Interviewer: How does a binder cover exposed leucines and valines while accommodating an arginine and an aspartate beside them? That is the problem at this mostly helical site on the Pc16g15380 protein from the Penicillium chrysogenum species complex.

The target sequence is: LKSFMARAKEYVSILSSEEATTFLAQEIGKKLFMFLLKSPEDLDTSASLSQGMDSLVGVEMRSWWRQAFGFDISVLELLGMGNLDGLGKHAAEGFLKTLSEEHA

The starting minibinder, 86 residues long, is: SKKKKKRVLEVAMEELEEEKRKVRNGDVSPSEAKKHFRLWHNLLKKDFPGLYGVDFDVDDVKDEPKSMEKFADKFIKELEKIKKRI

Designer: The structures and outcomes here are all computed predictions, not measurements. I'll flag target residues; the rest are the binder's. On helix 1, K4, V8 and V11 cover target L56 and V59, while E14 and E15 form salt bridges with target R62. On helix 2, H36, L39, W40 and L43 cover target V75, L76 and L79, and D47 hydrogen-bonds to target S55.

Interviewer: What does the first trial, H36K+L39E, do?

Designer: Predicted binding is weaker. K36 still meets target L76, but residue 39 shifts from target L79 to L76, and E15 loses its hydrogen bond to the target L76 backbone. These charges may be poor partners for the leucines.

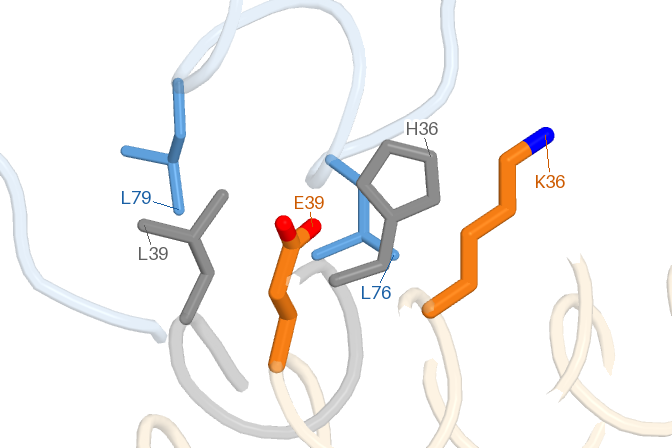
L39E and H36K are shown by target L76 and L79, with old side chains gray, new ones orange and target residues blue. Throughout, dashed lines are the polar contacts of just the one model drawn; the text follows the consensus of the predictions, so the two can differ.

Interviewer: And H36D+L39I, at the same positions?

Designer: Predicted binding is stronger, making this the best design so far. D36 keeps the contact with target L76, and I39 reaches both target L76 and L79. Isoleucine's branching may fit that pair better, though either mutation could be responsible.

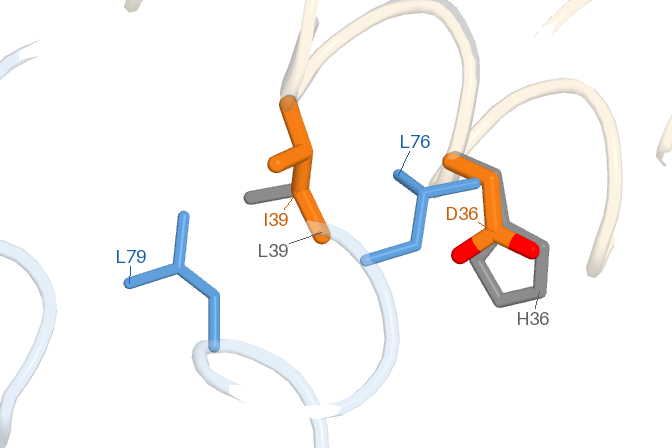
L39I and H36D appear beside target L76 and L79.

Interviewer: Building on that, what about V11M+L43M?

Designer: It is expected to be a much weaker binder. M11 retains target V59 and R62, while M43 trades target M53 for V75. The contacts change little, but flexible methionines may cost more to hold in place.

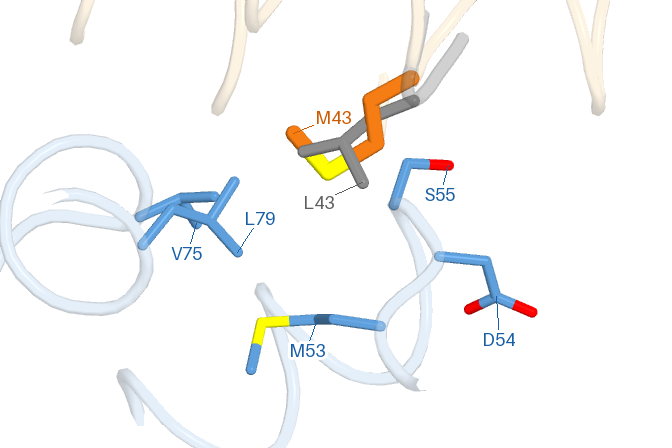
L43M is shown among target M53, D54, S55, V75 and L79.

Interviewer: How does E15N+L43E fare?

Designer: By the model, it is far less likely to bind, and it has no reliable placement. E15 normally pairs with target R62 and hydrogen-bonds to the backbone of target V75 and L76. Short, neutral asparagine probably cannot do both, and E43 brings charge near target D54.

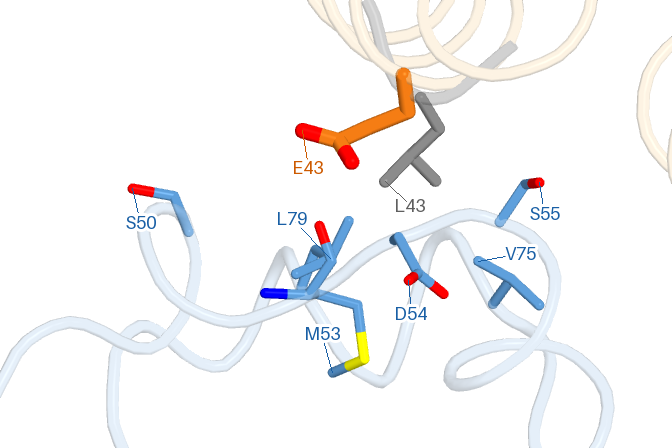
L43E is overlaid on the earlier pose near target D54, S55 and L79.

Interviewer: What about E80K+I86L?

Designer: Predicted binding is essentially unchanged, so neither is kept. These positions, in helix 3 and at the chain's end, make no lasting target contact before or after.

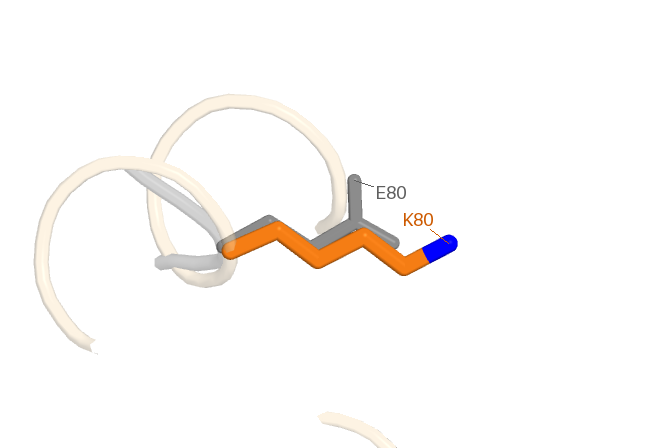
E80K is shown with no target residue nearby.

Interviewer: And E19Y+W40I?

Designer: That is predicted to destabilize the complex greatly, leaving its arrangement uncertain. E19 only grazes target L76, whereas W40 lies against target V75 and L76. Isoleucine may not replace that broad ring, though the tyrosine could also hurt.

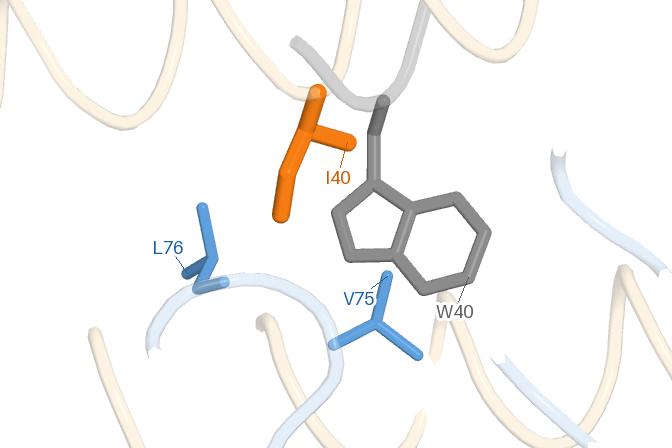
W40I appears beside target V75 and L76.

Interviewer: What happens with E15Q+K46V?

Designer: Predicted binding is much weaker, with no dependable bound structure. K46 merely brushes target M53, so I suspect position 15: glutamine has glutamate's reach but lacks the charge for target R62.

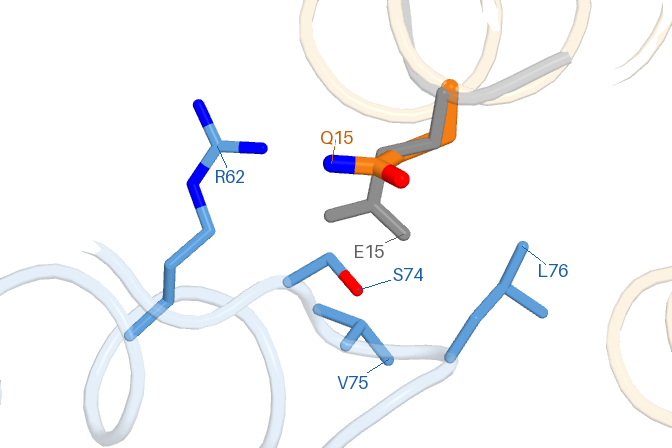
E15Q is overlaid on the earlier pose by target R62, S74, V75 and L76.

Interviewer: How about R7F+D47I?

Designer: It is expected to be a weaker binder. F7 removes a positive charge near target R62 and contacts target V59, but I47 cannot keep the hydrogen bond to target S55. K4 and V8 also lose contact with target L56 and S55, respectively. The losses apparently outweigh the gain.

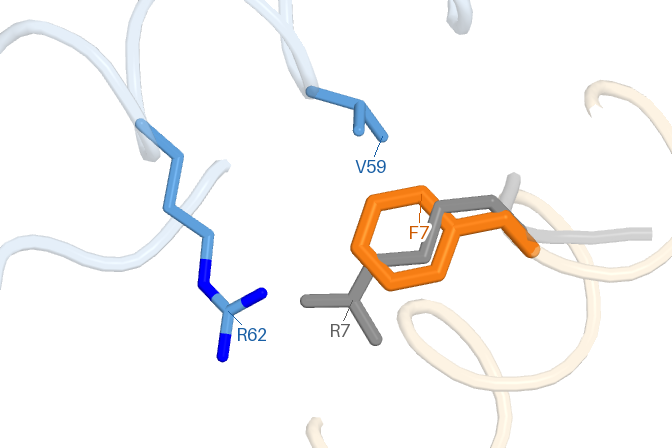
R7F is shown with target V59 and R62.

Interviewer: What does E14L+L44F do?

Designer: Predicted binding holds level, and the pair is not carried forward. The salt bridge from residue 14 to target R62 disappears, as does residue 44's faint contact with target S55. That bridge may be dispensable, or new contacts may compensate, including a K46 hydrogen bond to the target M53 backbone.

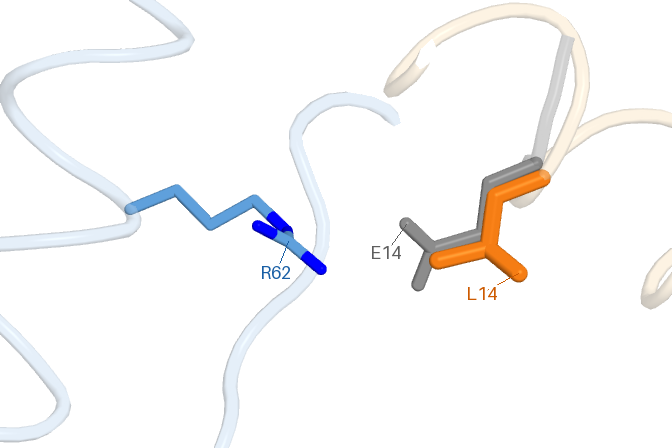
E14L appears with target R62.

Interviewer: And E15M+L43Y?

Designer: Binding becomes far less likely, by the model, and the binder cannot be placed with confidence. Methionine cannot reproduce E15's polar bonds, and tyrosine may crowd the space L43 fills between target S55 and L79.

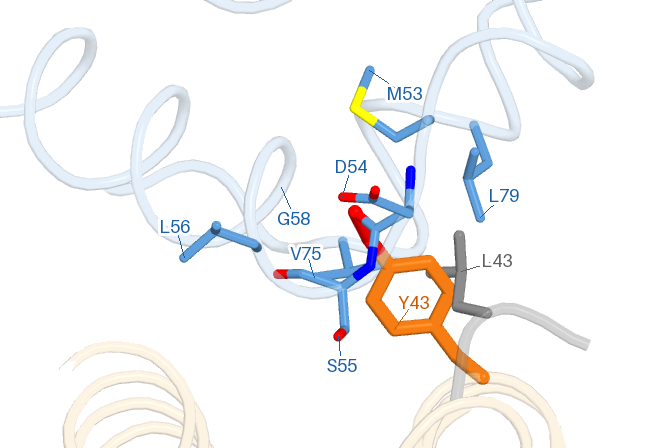
L43Y is shown among target residues including M53, S55, V75 and L79.

Interviewer: What comes of E14Q+I39W?

Designer: Predicted binding is much weaker. Q14 replaces the salt bridge to target R62 with a hydrogen bond, while W39 keeps target L76 and L79 and adds target G80. Since losing E14's charge is tolerated in another trial, tryptophan's bulk is the likelier cause.

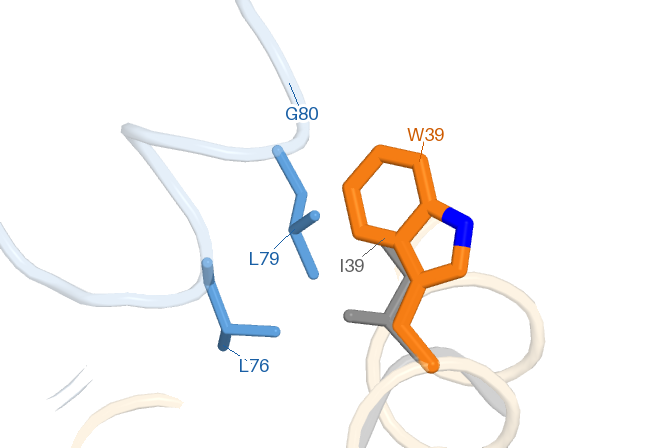
I39W appears by target L76, L79 and G80.

Interviewer: And E14I+E15W?

Designer: This is predicted to destabilize the complex severely, and no trustworthy arrangement emerges. Both acidic partners of target R62 are gone, presumably leaving its charge uncompensated.

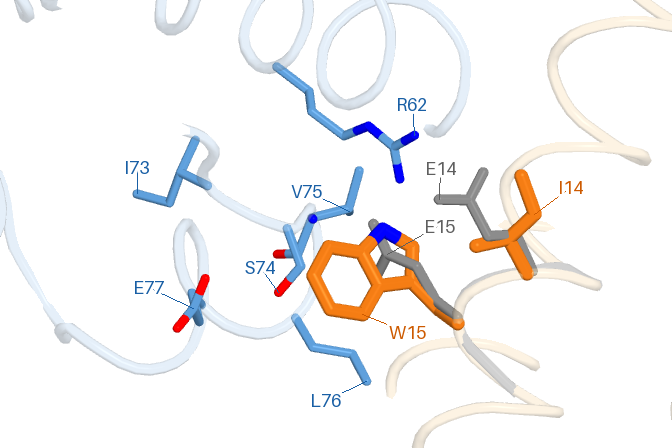
E15W and E14I are overlaid on the earlier pose near target R62, V75 and L76.

Interviewer: How does K46Q+G53K fare?

Designer: It is expected to be a stronger binder and becomes the best design so far. Q46 lightly contacts target D54 as well as M53, while the binder's loop residue 53 still has no steady partner. D47 regains a hydrogen bond to the target S55 backbone, which may help, but neither mutation can be credited alone.

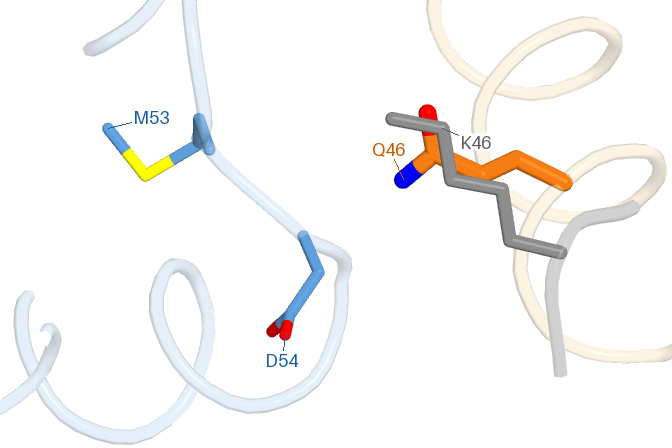
K46Q is shown beside target M53 and D54.

Interviewer: From there, what about L51K+D59A?

Designer: Predicted binding is about the same, so neither is adopted. Both loop positions stay out of steady contact with the target.

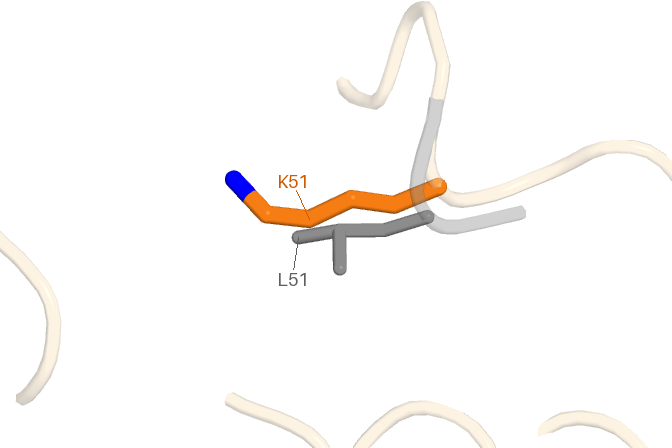
L51K is shown without any neighboring target residue.

Interviewer: And E10D+R85K?

Designer: The prediction hardly moves, and the best design so far stands. These mutations in helices 1 and 3 preserve charge and do not engage the target.

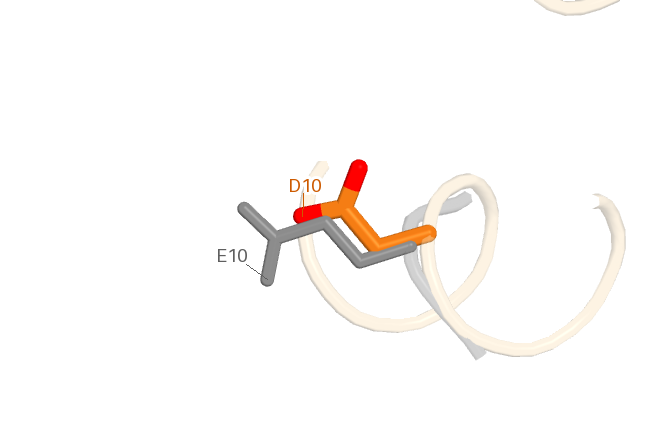
E10D appears with no target residue in range.

Interviewer: What does E19Y+Q46D give?

Designer: Much weaker predicted binding. Y19 rests more fully against target L76, and V8 gains target V59, but D46 loses the light contacts with target M53 and D54. Repulsion from target D54 is plausible, although both trials containing Y19 fare badly.

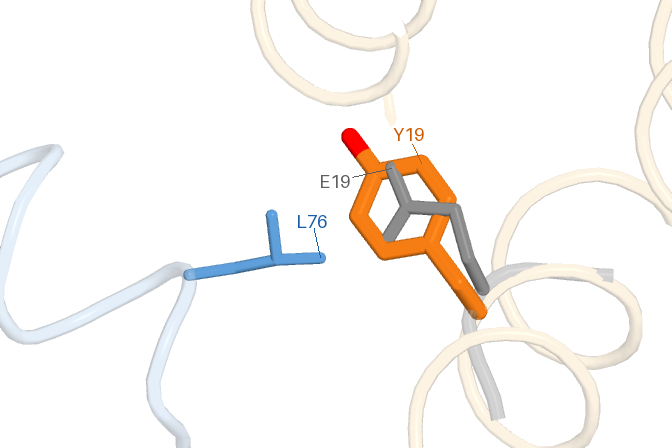
E19Y is shown next to target L76.

Interviewer: How about R7W+E15I?

Designer: The model makes it far less likely to bind. W7 reaches target V59, E60 and S63, but I15 only skims target R62 and loses the backbone hydrogen bonds. E14's salt bridge and some packing by I39 and W40 also go, suggesting that E15 helps seat both helices.

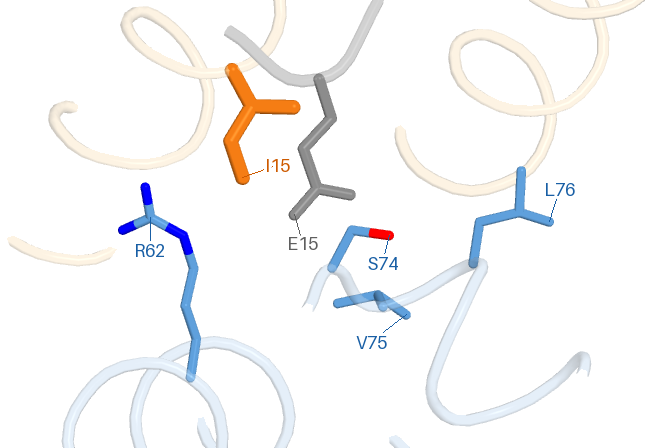
E15I appears with target R62, S74, V75 and L76.

Interviewer: And E19D+D36K?

Designer: The pair is predicted to destabilize the complex. D19 loses touch with target L76, while K36 keeps it. I39 loses target L79, and E15 loses its bond to the target L76 backbone. The first trial shows similar losses, which hints that K36 disturbs this region.

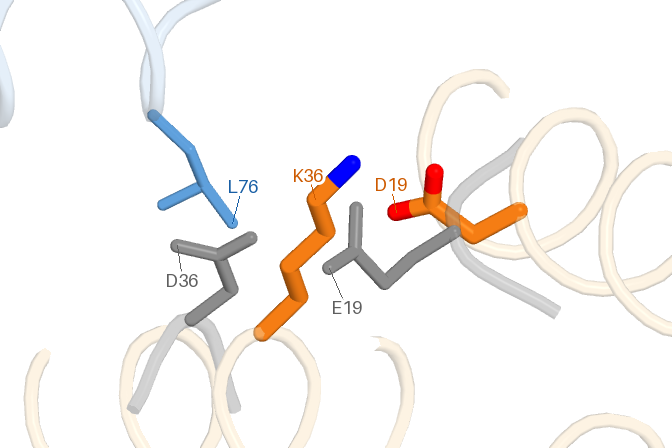
D36K and E19D are shown around target L76.

Interviewer: What about R7E+E15H?

Designer: It is expected to be a far weaker binder, with its position on the target unresolved. An acid at position 7 might suit target R62, but apparently cannot make up for E15's missing carboxylate.

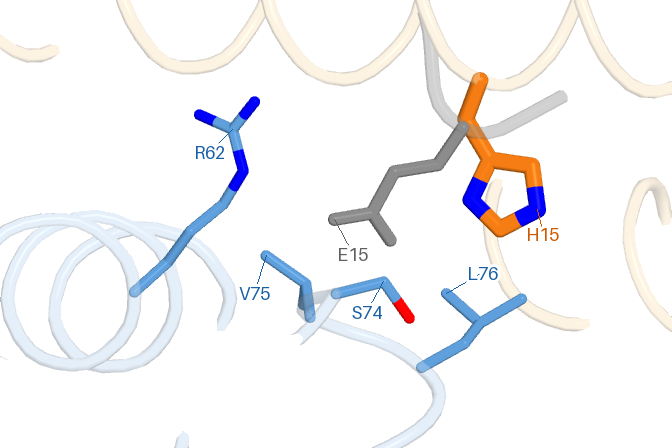
E15H appears beside target R62, S74, V75 and L76.

Interviewer: Which design comes out best overall?

Designer: The one carrying H36D+L39I+K46Q+G53K. Its predicted binding is much stronger than the starting design's, and its interface is modeled with confidence.

Its sequence is: SKKKKKRVLEVAMEELEEEKRKVRNGDVSPSEAKKDFRIWHNLLKQDFPGLYKVDFDVDDVKDEPKSMEKFADKFIKELEKIKKRI

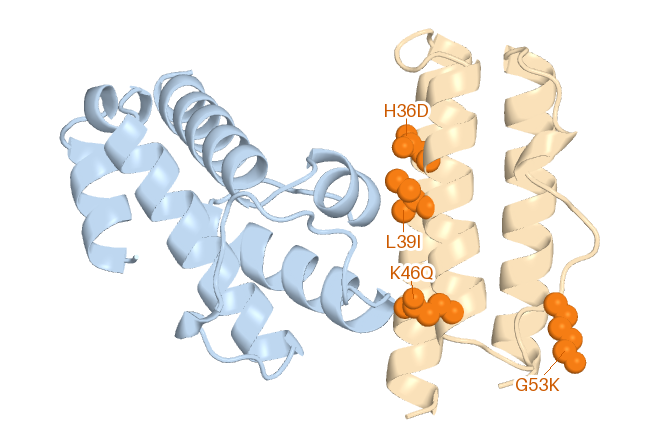
The whole final complex shows the target in pale blue, the binder in pale orange and the side chains changed from the start as orange spheres.

Interviewer: So what does this target want from a binder?

Designer: The predictions favor glutamate at 15, linking target R62 to the backbone of target V75 and L76. Every replacement fares much worse, though always alongside another mutation. E14 seems more negotiable.

They also favor closely fitted hydrophobic side chains: valines at 8 and 11 for target L56 and V59, and I39, W40 and L43 across target V75, L76 and L79. At the edges, they favor aspartate at 36, a hydrogen-bonding residue at 47 for target S55, and Q46 together with K53.

The likely things to avoid are lysine at 36, charge or extra bulk at 39 and 43, tyrosine at 19 and aspartate at 46, with the caution that each is judged as half of a pair.